Side-chain recognition at an acidic site on a DUF4240 protein

A surface that mixes carboxylates, aromatic rings and exposed backbone poses a difficult problem: a partner must cover the nonpolar patches while replacing the water it strips from polar groups. The DUF4240 domain-containing protein of Flammeovirga sp. SJP92 offered such a site to a 68-residue minibinder. Every structure and effect described here was computed, not measured.

Target sequence: MIDWDQEDDDDQLLPLVEELSRNPESEIMEFDNILAEKLYELDGKEYAKNIDPEFAYGNPEGYFSMDLFLYTRCCVVANGKGFYENVLQNPTKMPKGYDYEPLLEVGFSSFHLKTKKSFDEYLDNRQMSVSWETYSNKSKW

Starting binder: MRPRPRRYRNKKGVVYLYTRARVRGGIATLRAFDARERLLAEATRRVRERGEVFEEVDAYLDEVAAAL

Structure prediction before any mutation:
Amino acid sequence: MIDWDQEDDDDQLLPLVEELSRNPESEIMEFDNILAEKLYELDGKEYAKNIDPEFAYGNPEGYFSMDLFLYTRCCVVANGKGFYENVLQNPTKMPKGYDYEPLLEVGFSSFHLKTKKSFDEYLDNRQMSVSWETYSNKSKW
Amino acid sequence: MRPRPRRYRNKKGVVYLYTRARVRGGIATLRAFDARERLLAEATRRVRERGEVFEEVDAYLDEVAAAL
């Protein structure tokens, strides 16, 4: 579980990383796949239009940031199923002015904690049905 | 979660503000900072779930920017 009482993002995620590392490698990889699927469902212009206006999709007075959009989607996923589902139905609820990039590292951090294996070995074992990268869910753009 | 400074325009020009928010027991504590990390203002809001904090942050920073 995420420890929201910590100020540092890595400290917030440490209990989750430790708990996940106690599971079989296949369940660590399943966490990553579920995370990718949740981020993929939010990968659309309707959501990207509603992040921080300075970096939002379609704002002529700004510059759309594909990375900030990904990190904002991480914020949506991390703040619970109820909020995630609410944002899915109401794109204007996308957080503004926050990001949560370290969520993307939980899978590798847990794998490494459990196995001491390298990032390359983690990538060799990772099986994701979709990509979490911005623009991957092409039908929503 | 890491707050990012957001750009606001008020009567005196452009300012950058961000909020650090803490949610505990249905209460969101919001602290507004300027770009030099000086604490400008603090408030509390009632929330029913953690995710409601983001709309409260948006409204609060609008108020703070208008008051500068």
């Amino acid at each position: 579980m995420i420890d929201w009482d910590q100020e540092d993002d890595d400290d917030q995620l440490l209990p989750l990383v430790e708990e996940l590392s106690r599971n079989p490698e296949s369940e660590i990889m399943e966490f990553d796949n579920i995370l990718a699927e949740k981020l993929y469902e939010l990968d659309g212009k309707e959501y990207a239009k509603n992040i921080d206006p300075e970096f939002a999709y379609g704002n002529p007075e700004g510059y759309f940031s594909m990375d900030l959009f990904l990190y904002t989607r991480c914020c949506v996923v991390a703040n619970g199923k109820g909020f995630y589902e609410n944002v899915l139905q109401n794109p204007t609820k996308m957080p503004k002015g926050y990001d949560y990039e370290p969520l993307l590292e939980v899978g590798f951090s847990s794998f490494h904690l459990k196995t001491k294996k390298s990032f390359d070995e983690y990538l060799d074992n990772r099986q994701m049905s979709v990509s979490w990268e911005t623009y991957s869910n092409k039908s929503k753009w | 979660m890491r707050p990012r400074p957001r750009r606001y325009r008020n009567k005196k020009g452009v300012v950058y503000l961000y909020t650090r928010a803490r949610v505990r027991g249905g209460i969101a504590t919001l602290r507004a900072f300027d770009a030099r990390e000086r604490l400008l203002a603090e408030a509390t809001r009632r929330v029913r779930e953690r995710g409601e904090v983001f709309e409260e942050v948006d409204a609060y920073l609008d108020e703070v920017a208008a008051a500068l």

In the starting model, the binder's N-terminal residues ran alongside the target loop from K96 to Y100. Binder R22 and R24, on the second strand, formed salt bridges with target D5, and the first helix brought binder F54 against target C75, N79, F83, P95 and Y98. Each design was made from the current lead, initially this sequence, and compared with it.

Design 1. R4->A underperformed in silico. In the binder's N-terminal loop, R4 had rested against target L68, G97 and D99 and shared a backbone hydrogen bond with G97. The variant could not be placed reliably on the target. Since alanine can still make backbone bonds, the loss suggested that the side chain itself mattered.

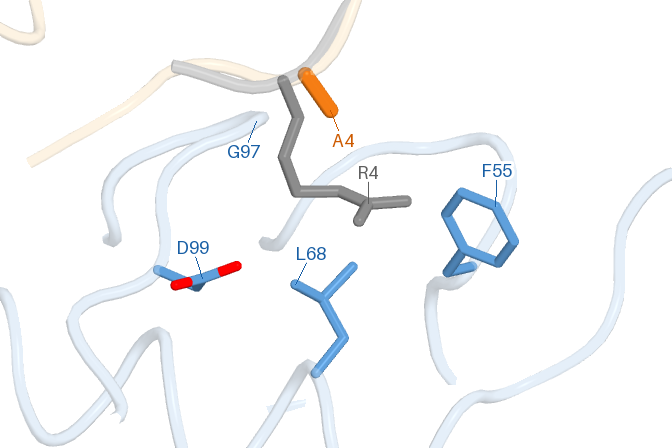
Binder R4->A near target L68, G97 and D99, with the old side chain gray, the new one orange and target residues blue. Each close-up shows one of several predicted models, with close polar atoms joined by dashes; the text goes by what most predictions agree on, which may be fewer bonds.

Design 2. The calculation strongly disfavored R24->Y/E49->R/F54->W and yielded no trustworthy complex. Tyrosine could not reproduce the salt bridge from binder R24 to target D5, and tryptophan demanded more room in the patch occupied by binder F54. Binder E49, in a loop, had only grazed target G82 and F83. No single substitution could be blamed.

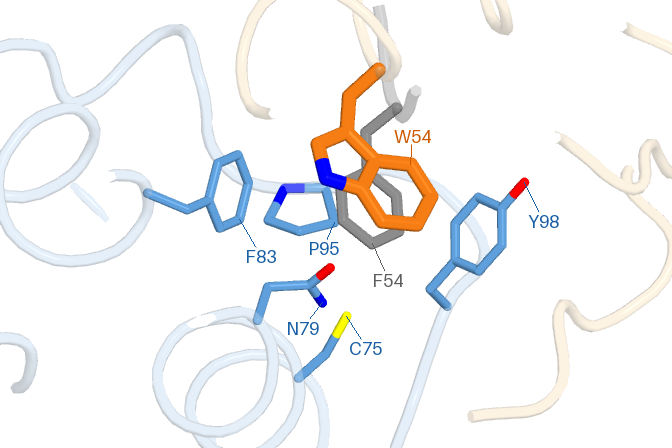
Binder F54->W with target C75, N79, F83, P95 and Y98.

Design 3. R6->A left the prediction essentially unchanged and was not retained. On the first strand, binder R6 had lain against target K96 and G97, whereas alanine made no consistent contact. Binder R7 now reached target E54, and binder M1 lost touch with target N79. The arginine at position 6 appeared dispensable.

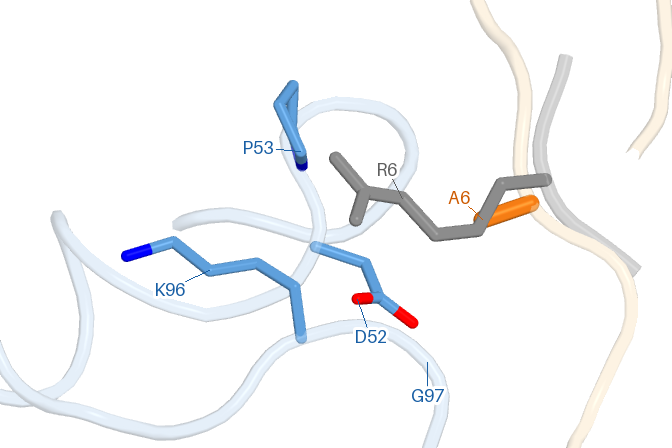
Binder R6->A with target D52, P53, K96 and G97.

Design 4. R4->K/R20->E/G51->K underperformed by a wide margin, with no dependable binding mode. Lysine preserved the charge of binder R4 but lacked its flat guanidinium group. Binder R20 and G51 had only brushed target Y98 and F83, respectively. Added negative charge near an acidic surface, or added bulk in place of glycine, might equally have been responsible.

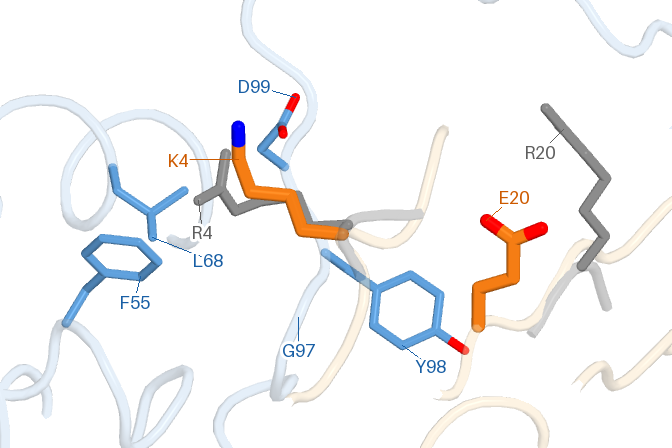
Binder R4->K/R20->E with target L68, G97, Y98 and D99.

Design 5. R2->E outperformed the starting binder in silico and became the current lead. In the N-terminal loop, R2 had shared a backbone hydrogen bond with target D99; E2 instead bonded through its backbone to target D9. Binder R4 gained contact with target D52 and binder R7 with target E54, while binder M1 left target N79. Charge complementarity could hardly explain an acid succeeding here, so a small resettling of the N-terminus was the likelier cause.

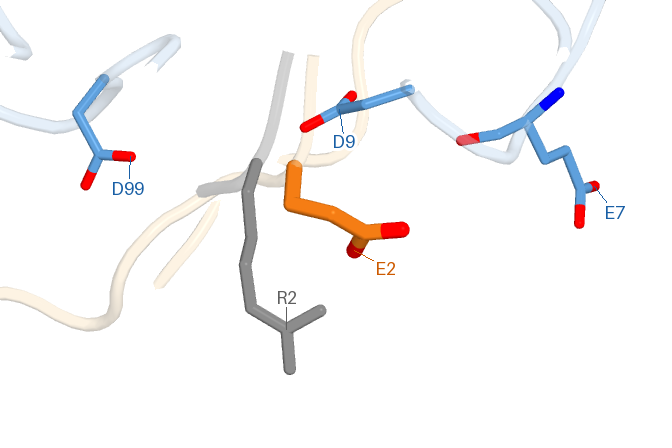
Binder R2->E with target E7, D9 and D99.

Design 6. E49->A/G51->M/F54->Y was heavily disfavored, and its placement was uncertain. In the current lead, binder E49 had hydrogen-bonded to the backbone of target F83, which an alanine side chain cannot do. Methionine added bulk where binder G51 skirted target N79 and F83, and tyrosine brought a hydroxyl into a largely nonpolar contact. These possible costs could not be separated.

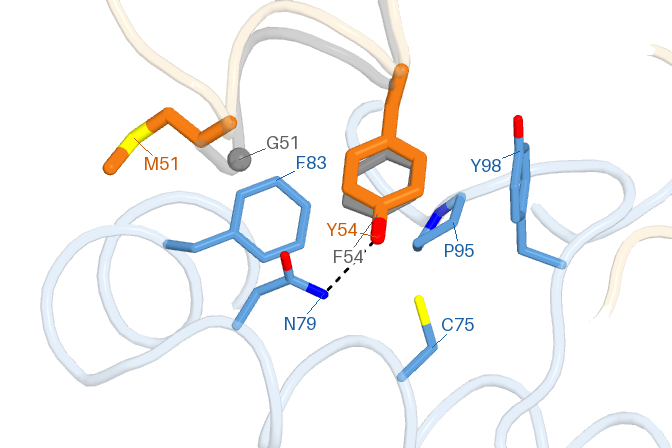
Binder F54->Y/G51->M with target C75, N79, F83, P95 and Y98.

Design 7. With E2->R/P3->Y/G51->I, the design fell far behind in silico and had no credible bound arrangement. It undid the favorable substitution at position 2, removed the proline that sat against target Y98, and put a branched side chain at position 51. Losing proline may also have loosened the binder's N-terminal loop.

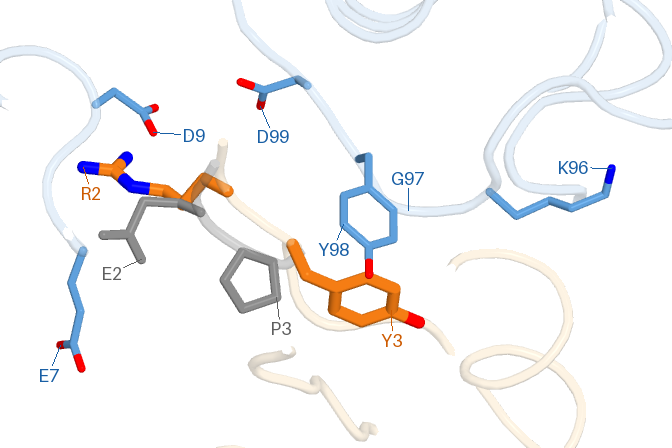
Binder E2->R/P3->Y with target D9, G97, Y98 and D99.

Design 8. The calculation favored R4->H/R6->E/E37->D, which became the current lead. Binder R4 had by then formed salt bridges with target D52 and D99. Histidine gave these up but hydrogen-bonded to D52, lay against target L68, G97 and Y98, and kept the bonds to the backbone of target K96 and G97. A compact polar ring plausibly suited this spot, although it was not tested alone. Binder E6 stayed against target K96 and G97 but sat close to the like charge of D52, and binder D37 made no lasting contact. Binder E2 also gained a backbone bond with target D99.

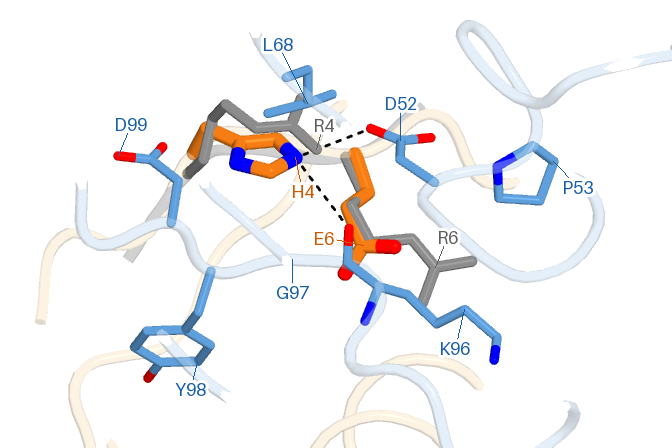
Binder R4->H/R6->E with target D52, L68, K96, G97, Y98 and D99.

Design 9. D58->Q/Y60->F/D62->K outperformed the current lead in silico and replaced it. On the first helix, D58 had simply rested on target K96; Q58 added a hydrogen bond to its backbone, as a longer side chain with an amide donor can. Binder H4 gave up its own bond to that backbone and its contact with target L68, settling against target D52 and D99. Binder positions 60 and 62 had no steady contact before or after, though indirect effects remained possible.

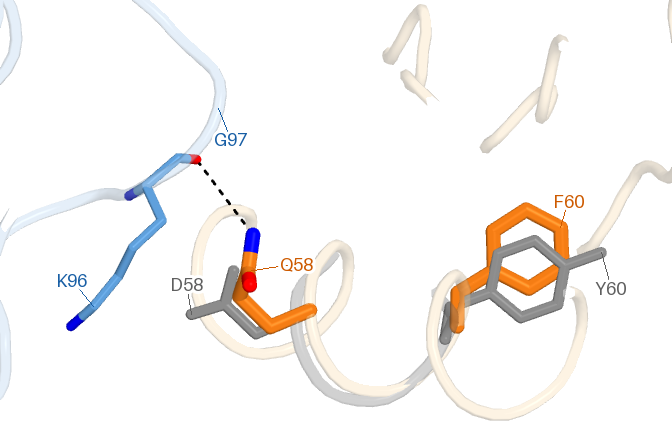
Binder D58->Q/Y60->F with target K96 and G97.

Design 10. E6->R/T19->V/Q58->D was neither favored nor disfavored, and the current lead stood. Arginine removed the like-charge pairing with target D52, while aspartate at position 58 lost the bond to target K96, so a gain and a loss may have canceled. On the second strand, valine kept the hydrogen bond to target Y98, which came from the binder's backbone and needed no threonine hydroxyl.

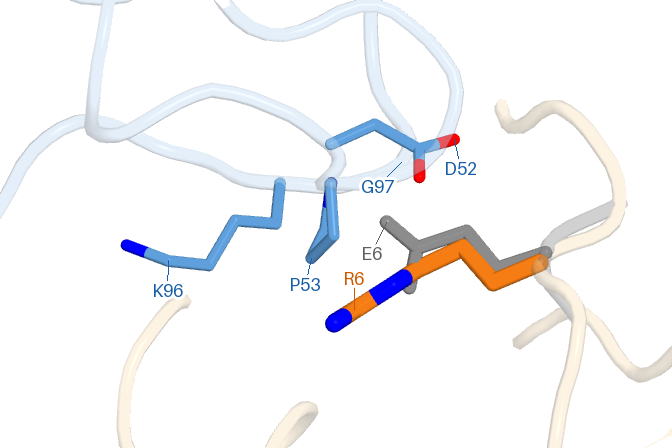
Binder E6->R with target D52, P53, K96 and G97.

Design 11. G51->P was strongly disfavored, leaving no reliable model of the complex. Binder G51, early in the first helix, had made only glancing contact with target N79 and F83. Proline restricts the backbone and takes up more space. Lysine, methionine and isoleucine had also appeared here in poor designs, consistent with a need for glycine's small size or flexibility, although only proline was tested alone.

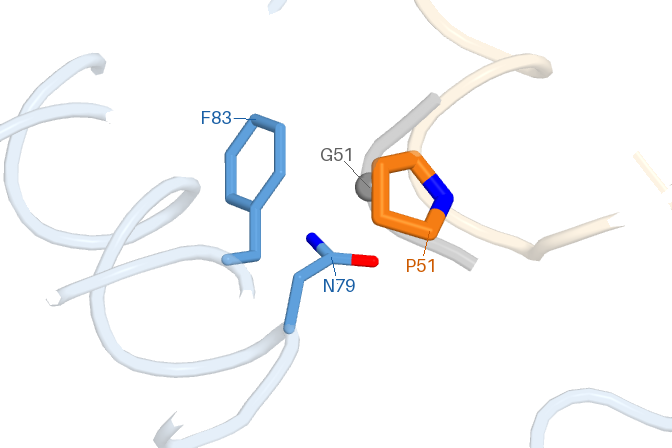
Binder G51->P with target N79 and F83.

Design 12. H4->D underperformed severely in silico, and no convincing complex emerged. Binder H4 had hydrogen-bonded to target D52 and D99 while contacting target G97 and Y98. Aspartate offered neither a ring nor a side-chain donor, and would have set a negative charge between those carboxylates. Together with the alanine result, this suggested a need for both bulk and hydrogen-bond donation.

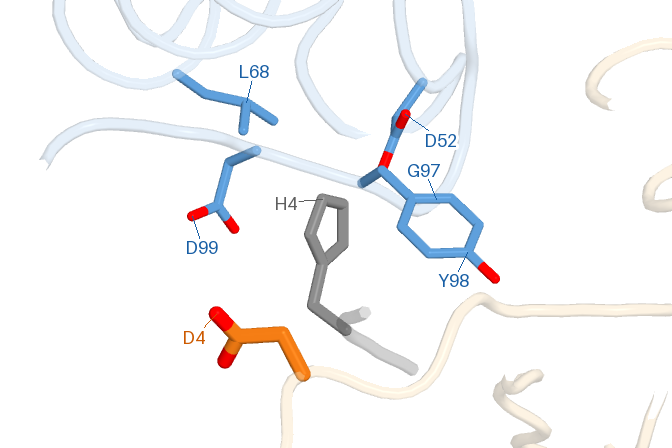
Binder H4->D, laid onto the earlier design's pose, with target D52, G97, Y98 and D99.

Design 13. The calculation went sharply against E6->Q/A21->W/F54->W. Binder A21, on the second strand, had only grazed target Y98; W21 also reached target Q6, E7 and D8, and the binder shifted. Binder M1 lost its contact with target W4 and its backbone bonds to target D9 and Q12. Binder W54 kept the same neighbors as phenylalanine, and binder Q6 stayed against target K96 and G97. The bulk at position 21 was therefore the likeliest culprit, its new contacts apparently coming at the expense of established ones.

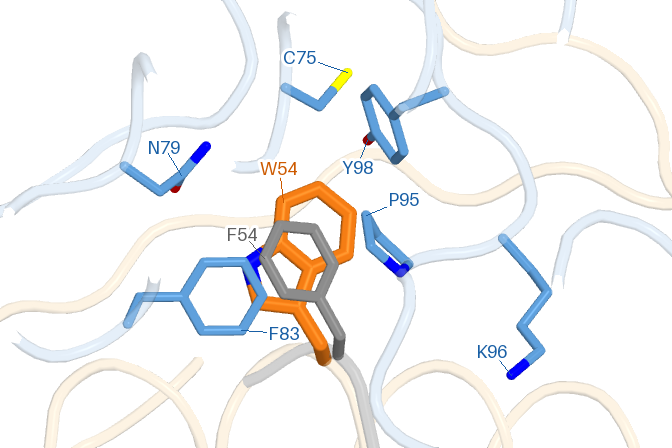
Binder F54->W with target N79, F83, P95 and Y98.

Design 14. E2->W/H4->R/R24->E greatly underperformed in silico, with no well-defined placement. Arginine had been accommodated at position 4 earlier, so suspicion fell more on the other substitutions. Tryptophan added a large ring where the backbone of binder E2 paired with target D99, and glutamate at position 24 exchanged a salt bridge to target D5 for probable repulsion.

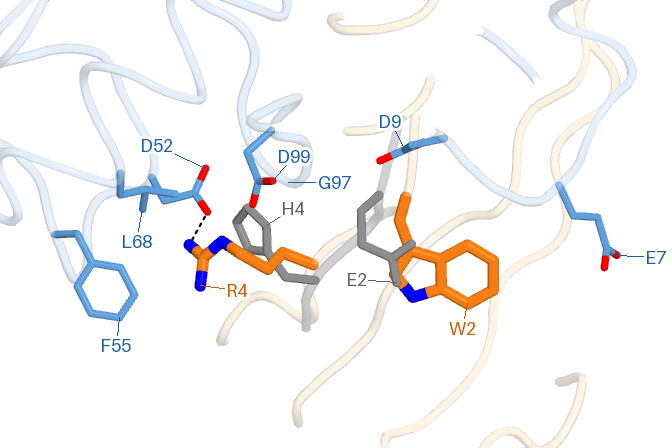
Binder H4->R/E2->W with target D9, D52, G97 and D99.

Design 15. E6->L was favored by the calculation and became the current lead. Leucine kept contact with target D52, K96 and G97, although glutamate's hydrogen bond to the G97 backbone was lost and binder H4 packed less against D52. Removing a like charge while still covering the surface probably accounted for the gain. Alanine had not maintained that coverage, and arginine and glutamine had been introduced only alongside other changes.

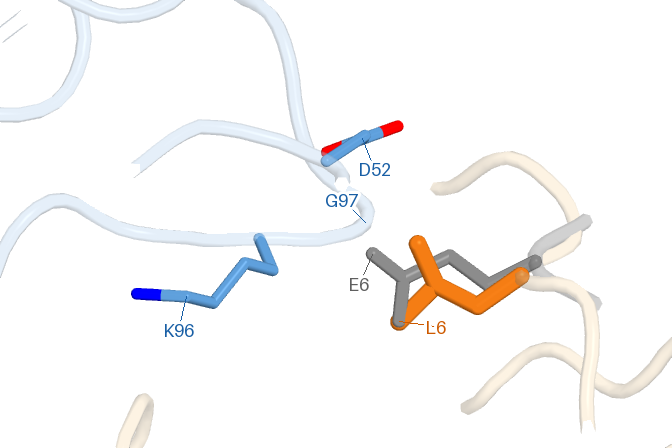
Binder E6->L with target D52, K96 and G97.

Design 16. R24->K/R31->Y/E55->R was markedly disfavored and could not be positioned with confidence. Binder E55, on the first helix, had formed a salt bridge with target K93, which arginine would be expected to repel. Lysine at position 24 preserved the charge facing target D5, with different geometry, and binder R31 on the third strand had no stable target contact. The charge reversal was the most plausible cause, but was not isolated.

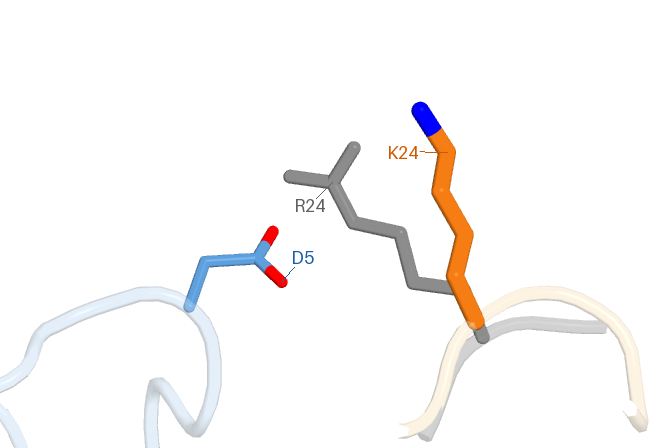
Binder R24->K, laid onto the earlier design's pose, with target D5.

Design 17. V57->N underperformed in silico. From the first helix, V57 had sat against the ring of target Y98, which asparagine scarcely reached. Binder T19 gained a hydrogen bond to Y98, but binder R50 lost contact with target N79. A polar amide seemed a poor replacement for a hydrocarbon against an aromatic ring.

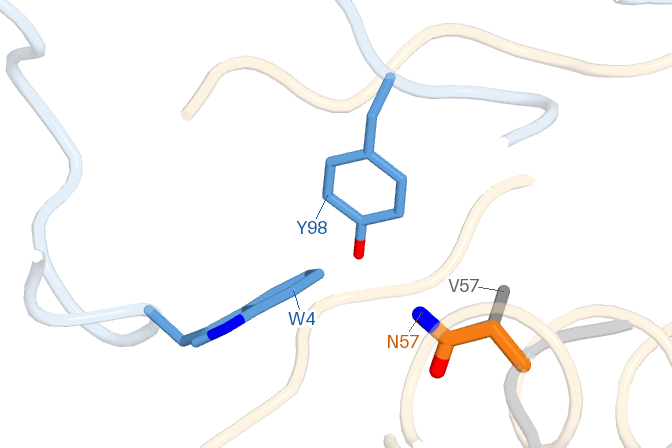
Binder V57->N with target W4 and Y98.

Design 15 was the best overall. It carried R2->E/R4->H/R6->L/E37->D/D58->Q/Y60->F/D62->K, far outperformed the starting binder in silico and had a confidently predicted interface.

Final binder: MEPHPLRYRNKKGVVYLYTRARVRGGIATLRAFDARDRLLAEATRRVRERGEVFEEVQAFLKEVAAAL

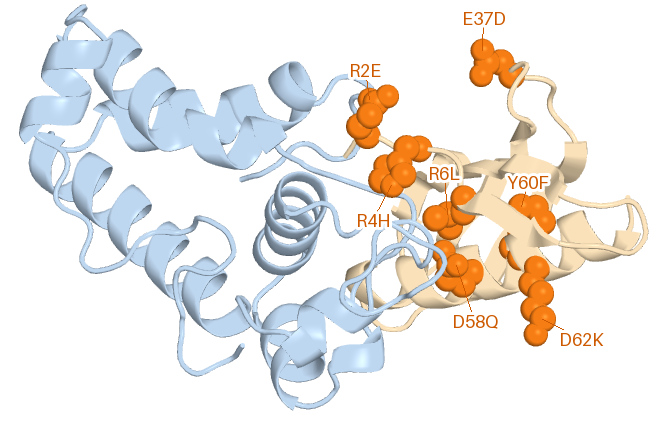
The final complex, with the target pale blue, the binder pale orange and side chains that differ from the start as orange spheres.

The predictions favored a binder whose N-terminal backbone paired with target G97 and D99, with binder M1 against target W4, C75 and Y100. They preferred glutamate to arginine at binder position 2, a sizable hydrogen-bond donor such as histidine at position 4 between target D52 and D99, and leucine over glutamate at position 6. Binder P3, F54 and V57 supplied nonpolar cover for target Y98, with F54 also meeting target F83 and P95. The best design retained binder R24 opposite target D5 and binder E55 opposite target K93, and binder Q58 bonded to the backbone of target K96, though none was tested alone.

The calculations argued against alanine or aspartate at binder position 4, proline in place of G51 and asparagine at position 57. Less directly, they discouraged other replacements of G51, bulk at position 21, larger rings at position 54 and reversal of either salt bridge. Despite the site's acidity, they favored charge and polarity matched to each local neighbor over simply supplying more arginine.